# Side-chain preferences of an antibody Fv against a fungal Sen15 domain

The target is a protein containing a tRNA-splicing endonuclease subunit Sen15 domain, from a fungus classed as Agaricomycetes incertae sedis. The modelled site spans helices, strands and loops, with hydrophobic residues alongside acidic and basic ones.

Target sequence: MCFFPQYTILSPYLARYPRSAGVIYQTYNDLLLAQQWSELEVVDLSFCQRVGFRGVRPEMDTRSYVVPCSLAEVLSMSWMQSAFEAFGEPQELYLAITSDDSSLVYYKLSLGMTKPPV

Starting antibody Fv: VH: QVQLQQSGPRLVRPSQTLSLTCAISGDSVTSRKARWSWIRQSPSRGLEWLGRTFPVNPRDNDYAVSVKSRITVNPDTSRNQFTLQLNSVTPEDTALYYCARTDASNPSRWRIFDYWGQGTLVTVSS VL: QSALTQPASVSGSPGQSITISCTGTSSAVGSLAYVSWYQQHPDKAPKVLLYEVSKRPSGVSSRFSGSKSGNTASLTISGLQAEDQADYHCSSYLINNVWVFGGGTKLTVL

Structure prediction before any mutation:
Amino acid sequence: MCFFPQYTILSPYLARYPRSAGVIYQTYNDLLLAQQWSELEVVDLSFCQRVGFRGVRPEMDTRSYVVPCSLAEVLSMSWMQSAFEAFGEPQELYLAITSDDSSLVYYKLSLGMTKPPV
Amino acid sequence: QVQLQQSGPRLVRPSQTLSLTCAISGDSVTSRKARWSWIRQSPSRGLEWLGRTFPVNPRDNDYAVSVKSRITVNPDTSRNQFTLQLNSVTPEDTALYYCARTDASNPSRWRIFDYWGQGTLVTVSS
Amino acid sequence: QSALTQPASVSGSPGQSITISCTGTSSAVGSLAYVSWYQQHPDKAPKVLLYEVSKRPSGVSSRFSGSKSGNTASLTISGLQAEDQADYHCSSYLINNVWVFGGGTKLTVL
């Protein structure tokens, strides 16, 4: 049996958020293994019915914040505001958007971008 | 080999500002692979983490909720040390204060304190 | 008022095994995945024994082992030796960038 440390860390949250478990697991693997973020930790985003991640990208000096989501999801302004609040209102965060073909794309949201454009 | 050296005992009056220093050898206070913490110990509360540095922007420092309104931790690059300032102290702040390091580059161990100073006894008394 | 509760003291004889518990409160539930244990001899700074519940740093004896069940983490010391007489602290890292420590347990070796 092969035991991954990230699965042990994630397992209570995957059980708590079964509808988001796929995007949570895929995003965690990408950040940890593919991108090799350091100090990668789980943040409970209960209003968004998932967890997010924060960590330090390679060769960066600041924390970055990530919310896993599916391309099929509809995101409201209050959903996005709750995500920013749960991370302590960083200046920016990334949506890690997955599609049915397992592709993963990151989209940056800035705190000013959550306000109406006019 | 990393070593953390703290200054000797302090006596501080209530309402004053406590100032402590922790000198680093074998590592750099500006290292992007390290975080520098203050932890205190008292008989009534045991060990209590107070705060830690983040390498570039002090706004990214983490502080314990219990002291967040009163604490500042700053690096001093020229002396390779970091400081604790705790404002408006009361007798409840009497404790043995430690500085400590976390290895931020280790994905399994960044949540433990691998090197500690010897401790500085602080007494807050009128 | 500590988020992690430990017994104030435990005792054992040389050669025995002892266990020190660390129980999370409701505010610390779910954070025990990152439990660490520190040993502190008199007049010395703490030294890490275990991290992430059961992992040992290099140089720590295999006599020290850790486990977790529900909201309780446990440190077990087998083959108790006189030099094990010390204070033992559990610690956890909470998801809000906060370390919390248990109140500590004094181990007496009889």
């Amino acid at each position: 049996m092969c035991f991954f440390p990230q699965y042990t860390i994630l397992s209570p949250y995957l059980a708590r958020y079964p509808r988001s478990a796929g995007v949570i697991y895929q995003t965690y693997n990408d950040l940890l293994l593919a991108q090799q973020w350091s100090e990668l930790e789980v943040v409970d985003l209960s209003f968004c019915q998932r967890v997010g991640f924060r960590g330090v990208r390679p060769e960066m000096d600041t924390r970055s914040y990530v919310v896993p989501c599916s391309l099929a999801e509809v995101l409201s302004m209050s959903w996005m505001q709750s995500a920013f609040e749960a991370f302590g209102e960083p200046q920016e965060l990334y949506l890690a958007i997955t599609s049915d073909d397992s592709s993963l794309v990151y989209y940056k949201l800035s705190l000013g971008m959550t306000k109406p454009p006019v | 080999q990393v070593q953390l050296q703290q200054s000797g005992p302090r006596l501080v009056r209530p309402s004053q500002t406590l100032s402590l220093t922790c000198a680093i050898s074998g590592d750099s206070v500006t290292s992007r692979k390290a975080r520098w913490s203050w932890i205190r110990q008292s008989p009534s509360r045991g060990l209590e983490w107070l705060g830690r540095t983040f390498p570039v922007n002090p706004r990214d420092n983490d502080y314990a909720v219990s002291v967040k309104s009163r604490i500042t931790v700053n690096p001093d690059t020229s002396r390779n040390q970091f400081t604790l300032q705790l404002n408006s102290v009361t007798p409840e702040d009497t404790a043995l204060y430690y500085c400590a390091r976390t290895d931020a580059s280790n994905p399994s161990r960044w949540r433990i304190f691998d090197y500690w100073g010897q401790g500085t006894l602080v007494t807050v008394s009128s | 008022q500590s988020a992690l509760t430990q017994p104030a003291s435990v005792s054992g004889s040389p050669g025995q095994s002892i266990t020190i518990s660390c129980t999370g409160t409701s505010s610390a539930v779910g954070s025990l995945a990152y439990v660490s244990w520190y040993q502190q001899h008199p007049d010395k700074a703490p030294k890490v024994l275990l991290y992430e519940v059961s992992k040992r740093p290099s140089g720590v004896s295999s006599r020290f082992s850790g486990s977790k069940s529900g909201n309780t983490a446990s440190l077990t010391i087998s083959g108790l030796q006189a030099e094990d007489q010390a204070d033992y602290h559990c610690s956890s890292y909470l998801i809000n960038n906060v370390w919390v420590f248990g109140g500590g347990t004094k181990l007496t070796v009889l």

Residues are numbered sequentially along each chain, not by an antibody scheme. All structures and effects on binding described here are computed, not measured. Each round is compared with the parent, the best design up to that point.

## Round 1

Heavy-chain Arg35 to Tyr is paired with light-chain Asn97 to Glu. The arginine forms a salt bridge with target Glu39, while the asparagine grazes target Glu41 and Arg63. The result is a predicted loss. The variant cannot be placed reliably, but removing a positive charge and adding a negative one near two glutamates is plausibly unfavorable.

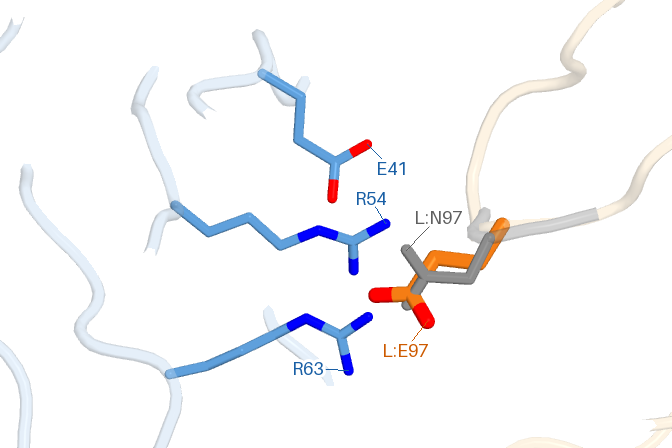
Light-chain Asn97 to Glu is overlaid on the parent's pose, with the old side chain gray, the new one orange, and target Glu41, Arg54 and Arg63 blue. In every panel, a dashed line is a polar contact in that particular model; the discussion ignores those that don't recur across predictions.

## Round 2

The heavy-chain swaps are Arg32 to Ile and Ala104 to Tyr. Arg32 lies against target Asp61 in a salt bridge, and Ala104 only brushes target Ser38 and Glu39. A predicted loss follows. With no dependable pose, the missing charge and the added bulk are both possible causes.

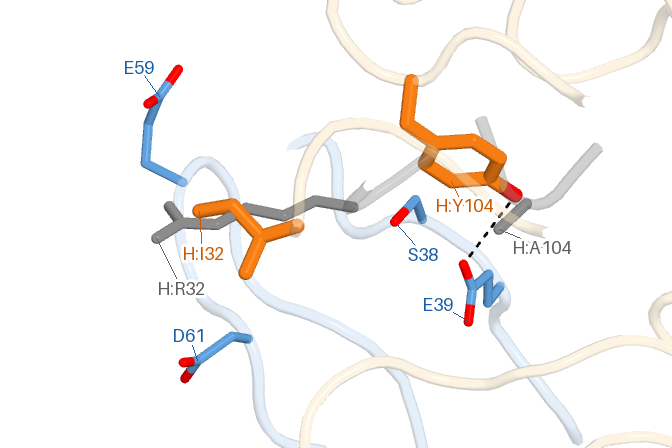
Heavy-chain Arg32 to Ile and Ala104 to Tyr appear with target Ser38, Glu39, Glu59 and Asp61.

## Round 3

Heavy-chain Asp60 to His and Ala104 to Lys alter residues in light contact with the target, the first at Arg63 and the second at Ser38 and Glu39. Predicted binding is about the same, and the parent stays. The His60 backbone hydrogen-bonds to target Arg63, while Lys104 hydrogen-bonds to Ser38 and pairs with Glu39. Heavy-chain Asp62 also nears that glutamate, so repulsion may offset the new bonds.

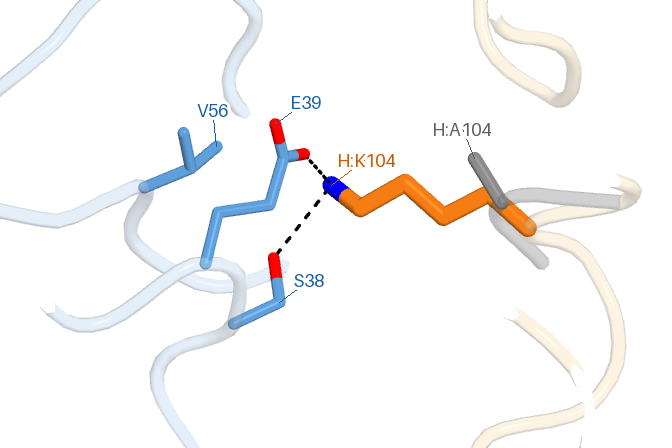
Heavy-chain Ala104 to Lys is shown with target Ser38, Glu39 and Val56, the parent overlaid on the new pose.

## Round 4

Heavy-chain Val56 to Lys comes with light-chain Asn97 to Gly. The valine rests on target Asp61, and the asparagine skims target Glu41 and Arg63. The pair gives a predicted gain and becomes the parent. Lys56 keeps the contact with Asp61 and adds a salt bridge. The pose also shifts, letting heavy-chain Arg52 pair with target Glu41 and heavy-chain Asp60 hydrogen-bond to the backbone of target Arg63. Better charge matching and room freed by glycine may both contribute.

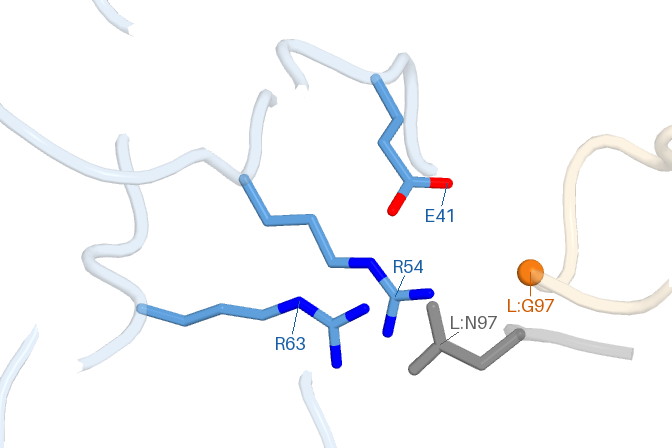
Light-chain Asn97 to Gly is drawn beside target Glu41, Arg54 and Arg63.

## Round 5

The swaps are heavy-chain Phe54 to Glu, in CDR-H2, and light-chain Ile95 to Leu, in CDR-L3. The old residues lie against target Arg63 and Tyr13, respectively. The predicted loss is large, and no reliable complex emerges. Although glutamate could pair with arginine, it may be a poor substitute for a broad ring, and leucine's different branching could also matter.

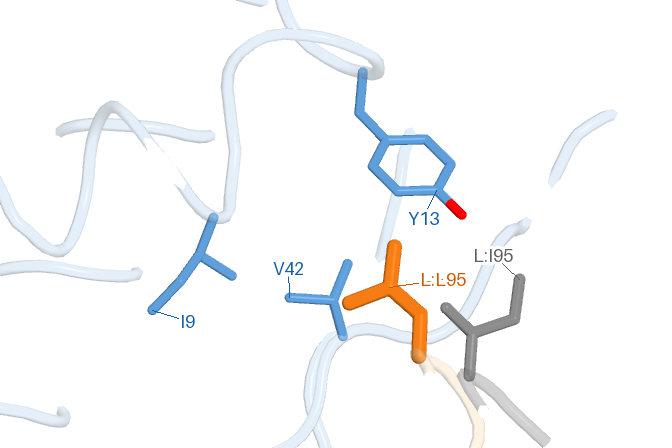
Light-chain Ile95 to Leu appears with target Ile9, Tyr13 and Val42.

## Round 6

Heavy-chain Phe54 to His and Asp60 to Lys change two neighbors of target Arg63, both touching it and the aspartate also hydrogen-bonding to it. Together they bring a large predicted loss. The binding geometry is uncertain, but a smaller, polar ring and a positive charge beside an arginine are both plausible liabilities.

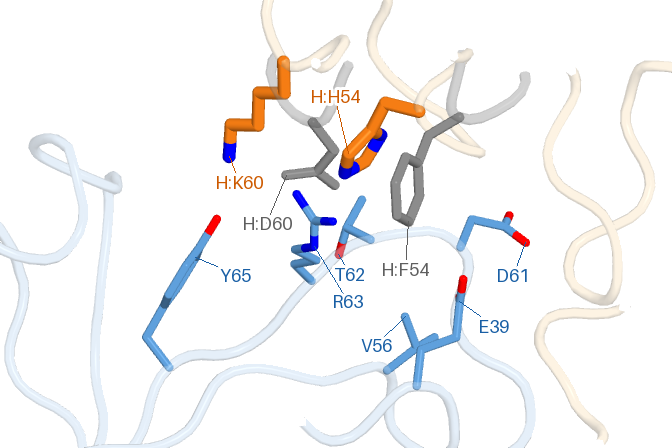
Heavy-chain Phe54 to His and Asp60 to Lys are overlaid on the parent's pose near target Val56, Thr62, Arg63 and Tyr65.

## Round 7

Heavy-chain Arg35 to Pro accompanies light-chain Tyr34 to Leu. The arginine is salt-bridged to target Glu39, and the tyrosine rests on target Ile9, in a helix. This variant shows a predicted loss. Leu34 still meets Ile9, but Pro35 hardly reaches Glu39, and heavy-chain Ala104 loses its packing there. The broken salt bridge is a likely cause, though the missing ring may share the cost.

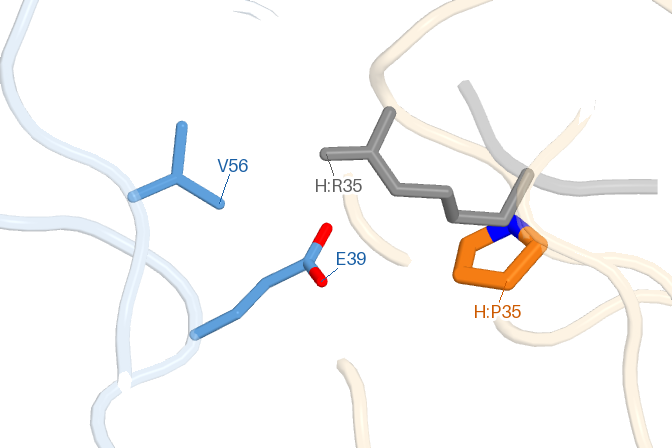
Heavy-chain Arg35 to Pro is shown with target Glu39 and Val56.

## Round 8

The heavy-chain swaps are Arg52 to Lys and Ala104 to Val. Arg52 bridges target Glu39 and Glu41 but sits near target Arg54 and Arg63, while Ala104 touches Glu39. A predicted gain makes this the new parent. Lys52 keeps the Glu41 bridge and, of the two arginines, stays close only to Arg63. Val104 rests on Glu39, heavy-chain Asp60 hydrogen-bonds to target Tyr65, and light-chain Ile95 reaches target Ile9. Less repulsion and fuller packing may outweigh the lost bridge.

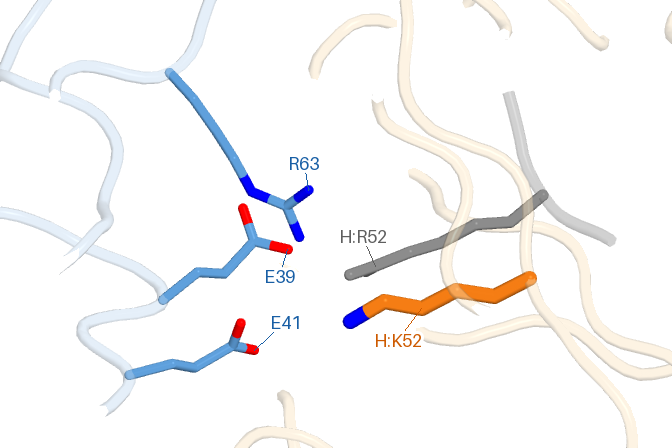
Heavy-chain Arg52 to Lys is drawn with target Glu39, Glu41 and Arg63.

## Round 9

Heavy-chain Phe54 to Ser is combined with light-chain Ser31 to Asn. The phenylalanine lies against target Val56 and Arg63, and Ser31 against target Thr8. A large predicted loss results. Ser54 makes no lasting contact, Asn31 only grazes the target, and heavy-chain Lys52 and Lys56 lose their salt bridges. The ring may therefore help seat the whole of CDR-H2.

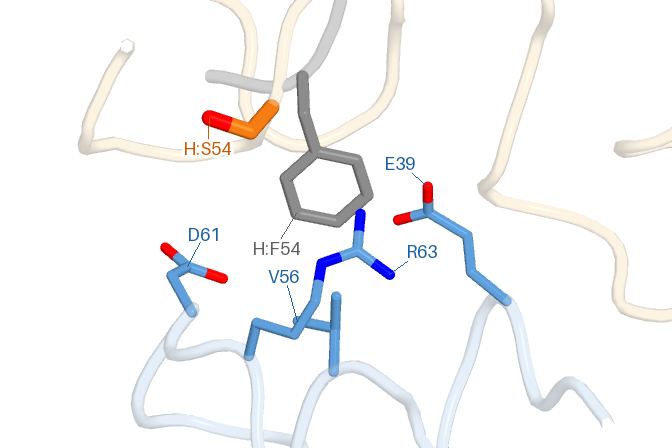
Heavy-chain Phe54 to Ser appears with target Glu39, Val56, Asp61 and Arg63.

## Round 10

The swaps are heavy-chain Arg32 to His and light-chain Tyr93 to His. The arginine pairs with target Asp61, and the tyrosine hydrogen-bonds to target Glu41. The prediction is essentially unchanged, so the parent is kept. Each histidine rests against the same partner without the polar bond, suggesting that these bonds are dispensable when contact persists.

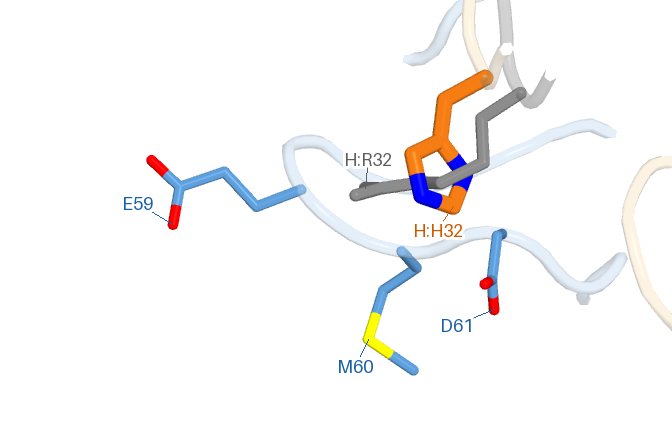
Heavy-chain Arg32 to His is shown beside target Glu59, Met60 and Asp61.

## Round 11

Heavy-chain Trp110 to Gly is paired with light-chain Ser31 to Asn. The old residues touch target Glu39 and Thr8, respectively. Neither a clear gain nor a clear loss is predicted, and the parent stands. Gly110 loses contact while Asn31 stays on Thr8, so the CDR-H3 tryptophan seems to add little despite its size. Because Asn31 is tolerated here, the loss in round 9 probably stems from replacing heavy-chain Phe54.

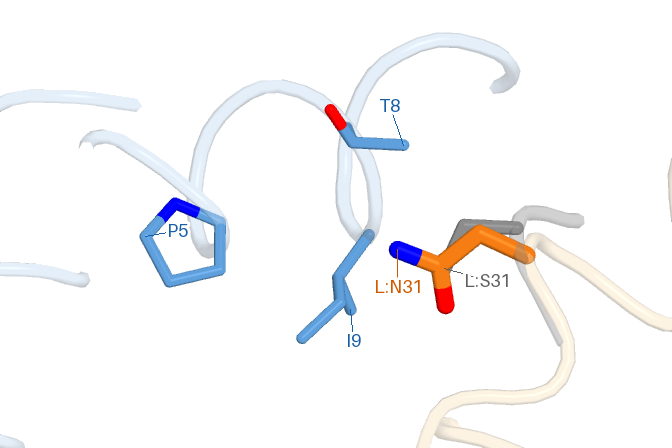
Light-chain Ser31 to Asn is drawn with target Pro5, Thr8 and Ile9.

## Round 12

Heavy-chain Pro55 to Gly comes with light-chain Asn96 to Thr. The proline just reaches target Asp61, and the asparagine skims target Tyr13, Glu41, Val42 and Arg54. The outcome is a predicted gain, and both swaps are carried forward. Gly55 has no stable contact, Thr96 keeps the same faint ones, and heavy-chain Lys56 loses its bridge to Asp61. The contacts do not explain this gain.

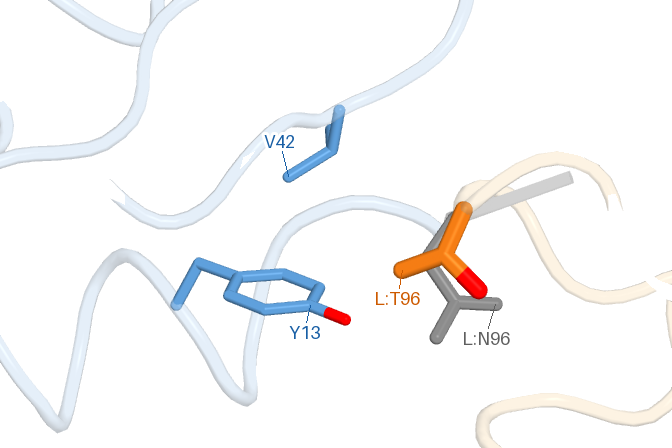
Light-chain Asn96 to Thr appears beside target Tyr13 and Val42.

## Round 13

Heavy-chain Arg32 to Phe accompanies light-chain Ala33 to Tyr. The arginine is salt-bridged to target Asp61, whereas the alanine has no regular partner. Predicted binding holds level, leaving the parent in place. Phe32 stays against Asp61, and Tyr33 reaches target Pro5, Thr8 and Ile9. The new packing may balance the lost bridge, or neither may matter much.

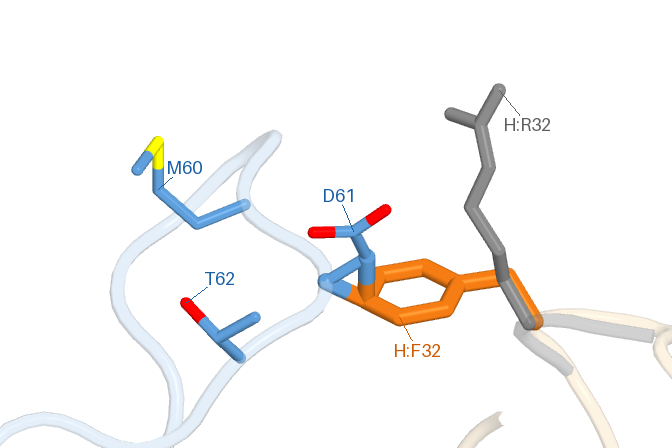
Heavy-chain Arg32 to Phe is shown with target Met60, Asp61 and Thr62.

## Round 14

The swaps are heavy-chain Arg59 to Tyr and light-chain Tyr34 to Ile. Arg59 has no consistent target contact, while Tyr34 rests on target Ile9. The pair incurs a predicted loss. Neither new residue holds a contact, which makes the vanished packing on Ile9 the likelier cause.

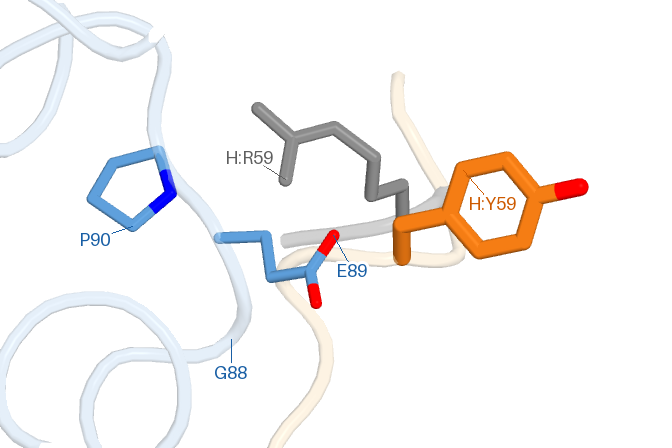
Heavy-chain Arg59 to Tyr is drawn with target Gly88, Glu89 and Pro90.

## Round 15

Heavy-chain Phe54 to Leu is combined with light-chain Ser27 to Glu. The ring lies against target Val56, Thr62 and Arg63, and the serine brushes target Pro12. The variant suffers a large predicted loss. Leu54 meets the same residues and Glu27 engages none, but heavy-chain Lys52 loses its bridge to target Glu41 and light-chain Ile95 its packing on target Tyr28. Leucine may lack the flat shape that keeps the wider interface aligned.

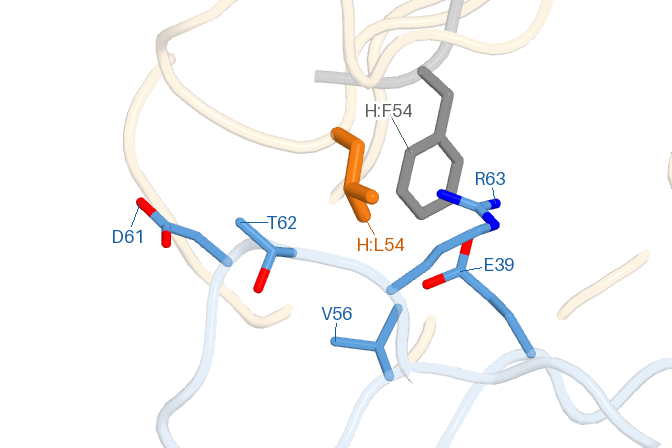
Heavy-chain Phe54 to Leu appears with target Val56, Asp61, Thr62 and Arg63.

## Round 16

The light-chain swaps are Tyr34 to Lys and Tyr93 to Leu. Tyr34 touches target Ile9, and Tyr93 both lies against and hydrogen-bonds to target Glu41. A loss is predicted. Neither replacement maintains contact, so the light chain probably gives up useful support, though the two effects cannot be separated.

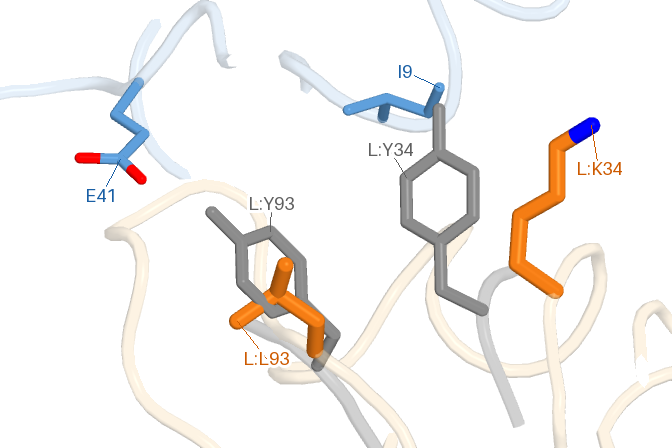
Light-chain Tyr34 to Lys and Tyr93 to Leu are shown with target Ile9 and Glu41.

## The best design and what the predictions favor

The round 12 variant ranks highest, with a large predicted gain over the start and a confidently modelled interface. It carries heavy-chain Lys52, Gly55, Lys56 and Val104, with light-chain Thr96 and Gly97.

Final sequence: VH: QVQLQQSGPRLVRPSQTLSLTCAISGDSVTSRKARWSWIRQSPSRGLEWLGKTFGKNPRDNDYAVSVKSRITVNPDTSRNQFTLQLNSVTPEDTALYYCARTDVSNPSRWRIFDYWGQGTLVTVSS VL: QSALTQPASVSGSPGQSITISCTGTSSAVGSLAYVSWYQQHPDKAPKVLLYEVSKRPSGVSSRFSGSKSGNTASLTISGLQAEDQADYHCSSYLITGVWVFGGGTKLTVL

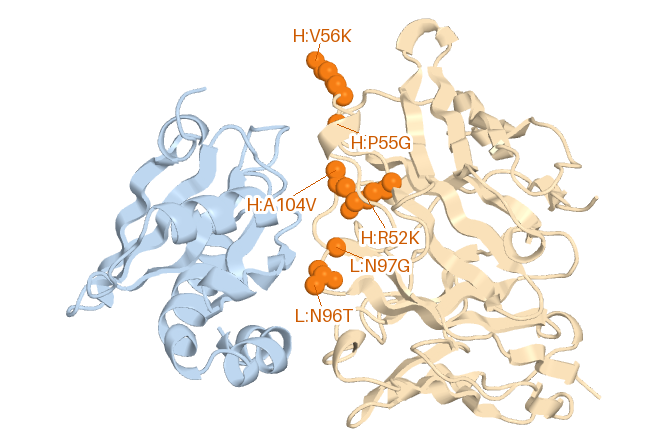
The final complex shows the target in pale blue and the binder in pale orange, with side chains that differ from the start as orange spheres.

The predictions most consistently favor phenylalanine at heavy-chain position 54, against target Val56, Thr62 and Arg63. Variants with Glu, His, Ser or Leu there all show large predicted losses, although each carries a second swap. On the helical surface, the predictions favor light-chain Tyr34 on target Ile9 over Leu, Ile or Lys. Nearby, the best design sets hydrophobic light-chain Ile95 against target Ile9, Tyr28 and Val42, with a backbone hydrogen bond to the last.

Around the target's glutamates, the favored arrangement places heavy-chain Arg35 and the compact Val104 at Glu39, and heavy-chain Lys52 and a ring at light-chain position 93 at Glu41. Acidic heavy-chain Asp60 and Asp62 face target Arg63. Heavy-chain position 32 appears more tolerant, accepting Arg, His or Phe against target Asp61, and heavy-chain Trp110 seems dispensable. Small residues at heavy-chain position 55 and light-chain positions 96 and 97 accompany predicted gains without close contacts of their own. Above all, the predictions argue against giving up the aromatic rings of heavy-chain Phe54 and light-chain Tyr34, or the positive charge of heavy-chain Arg35.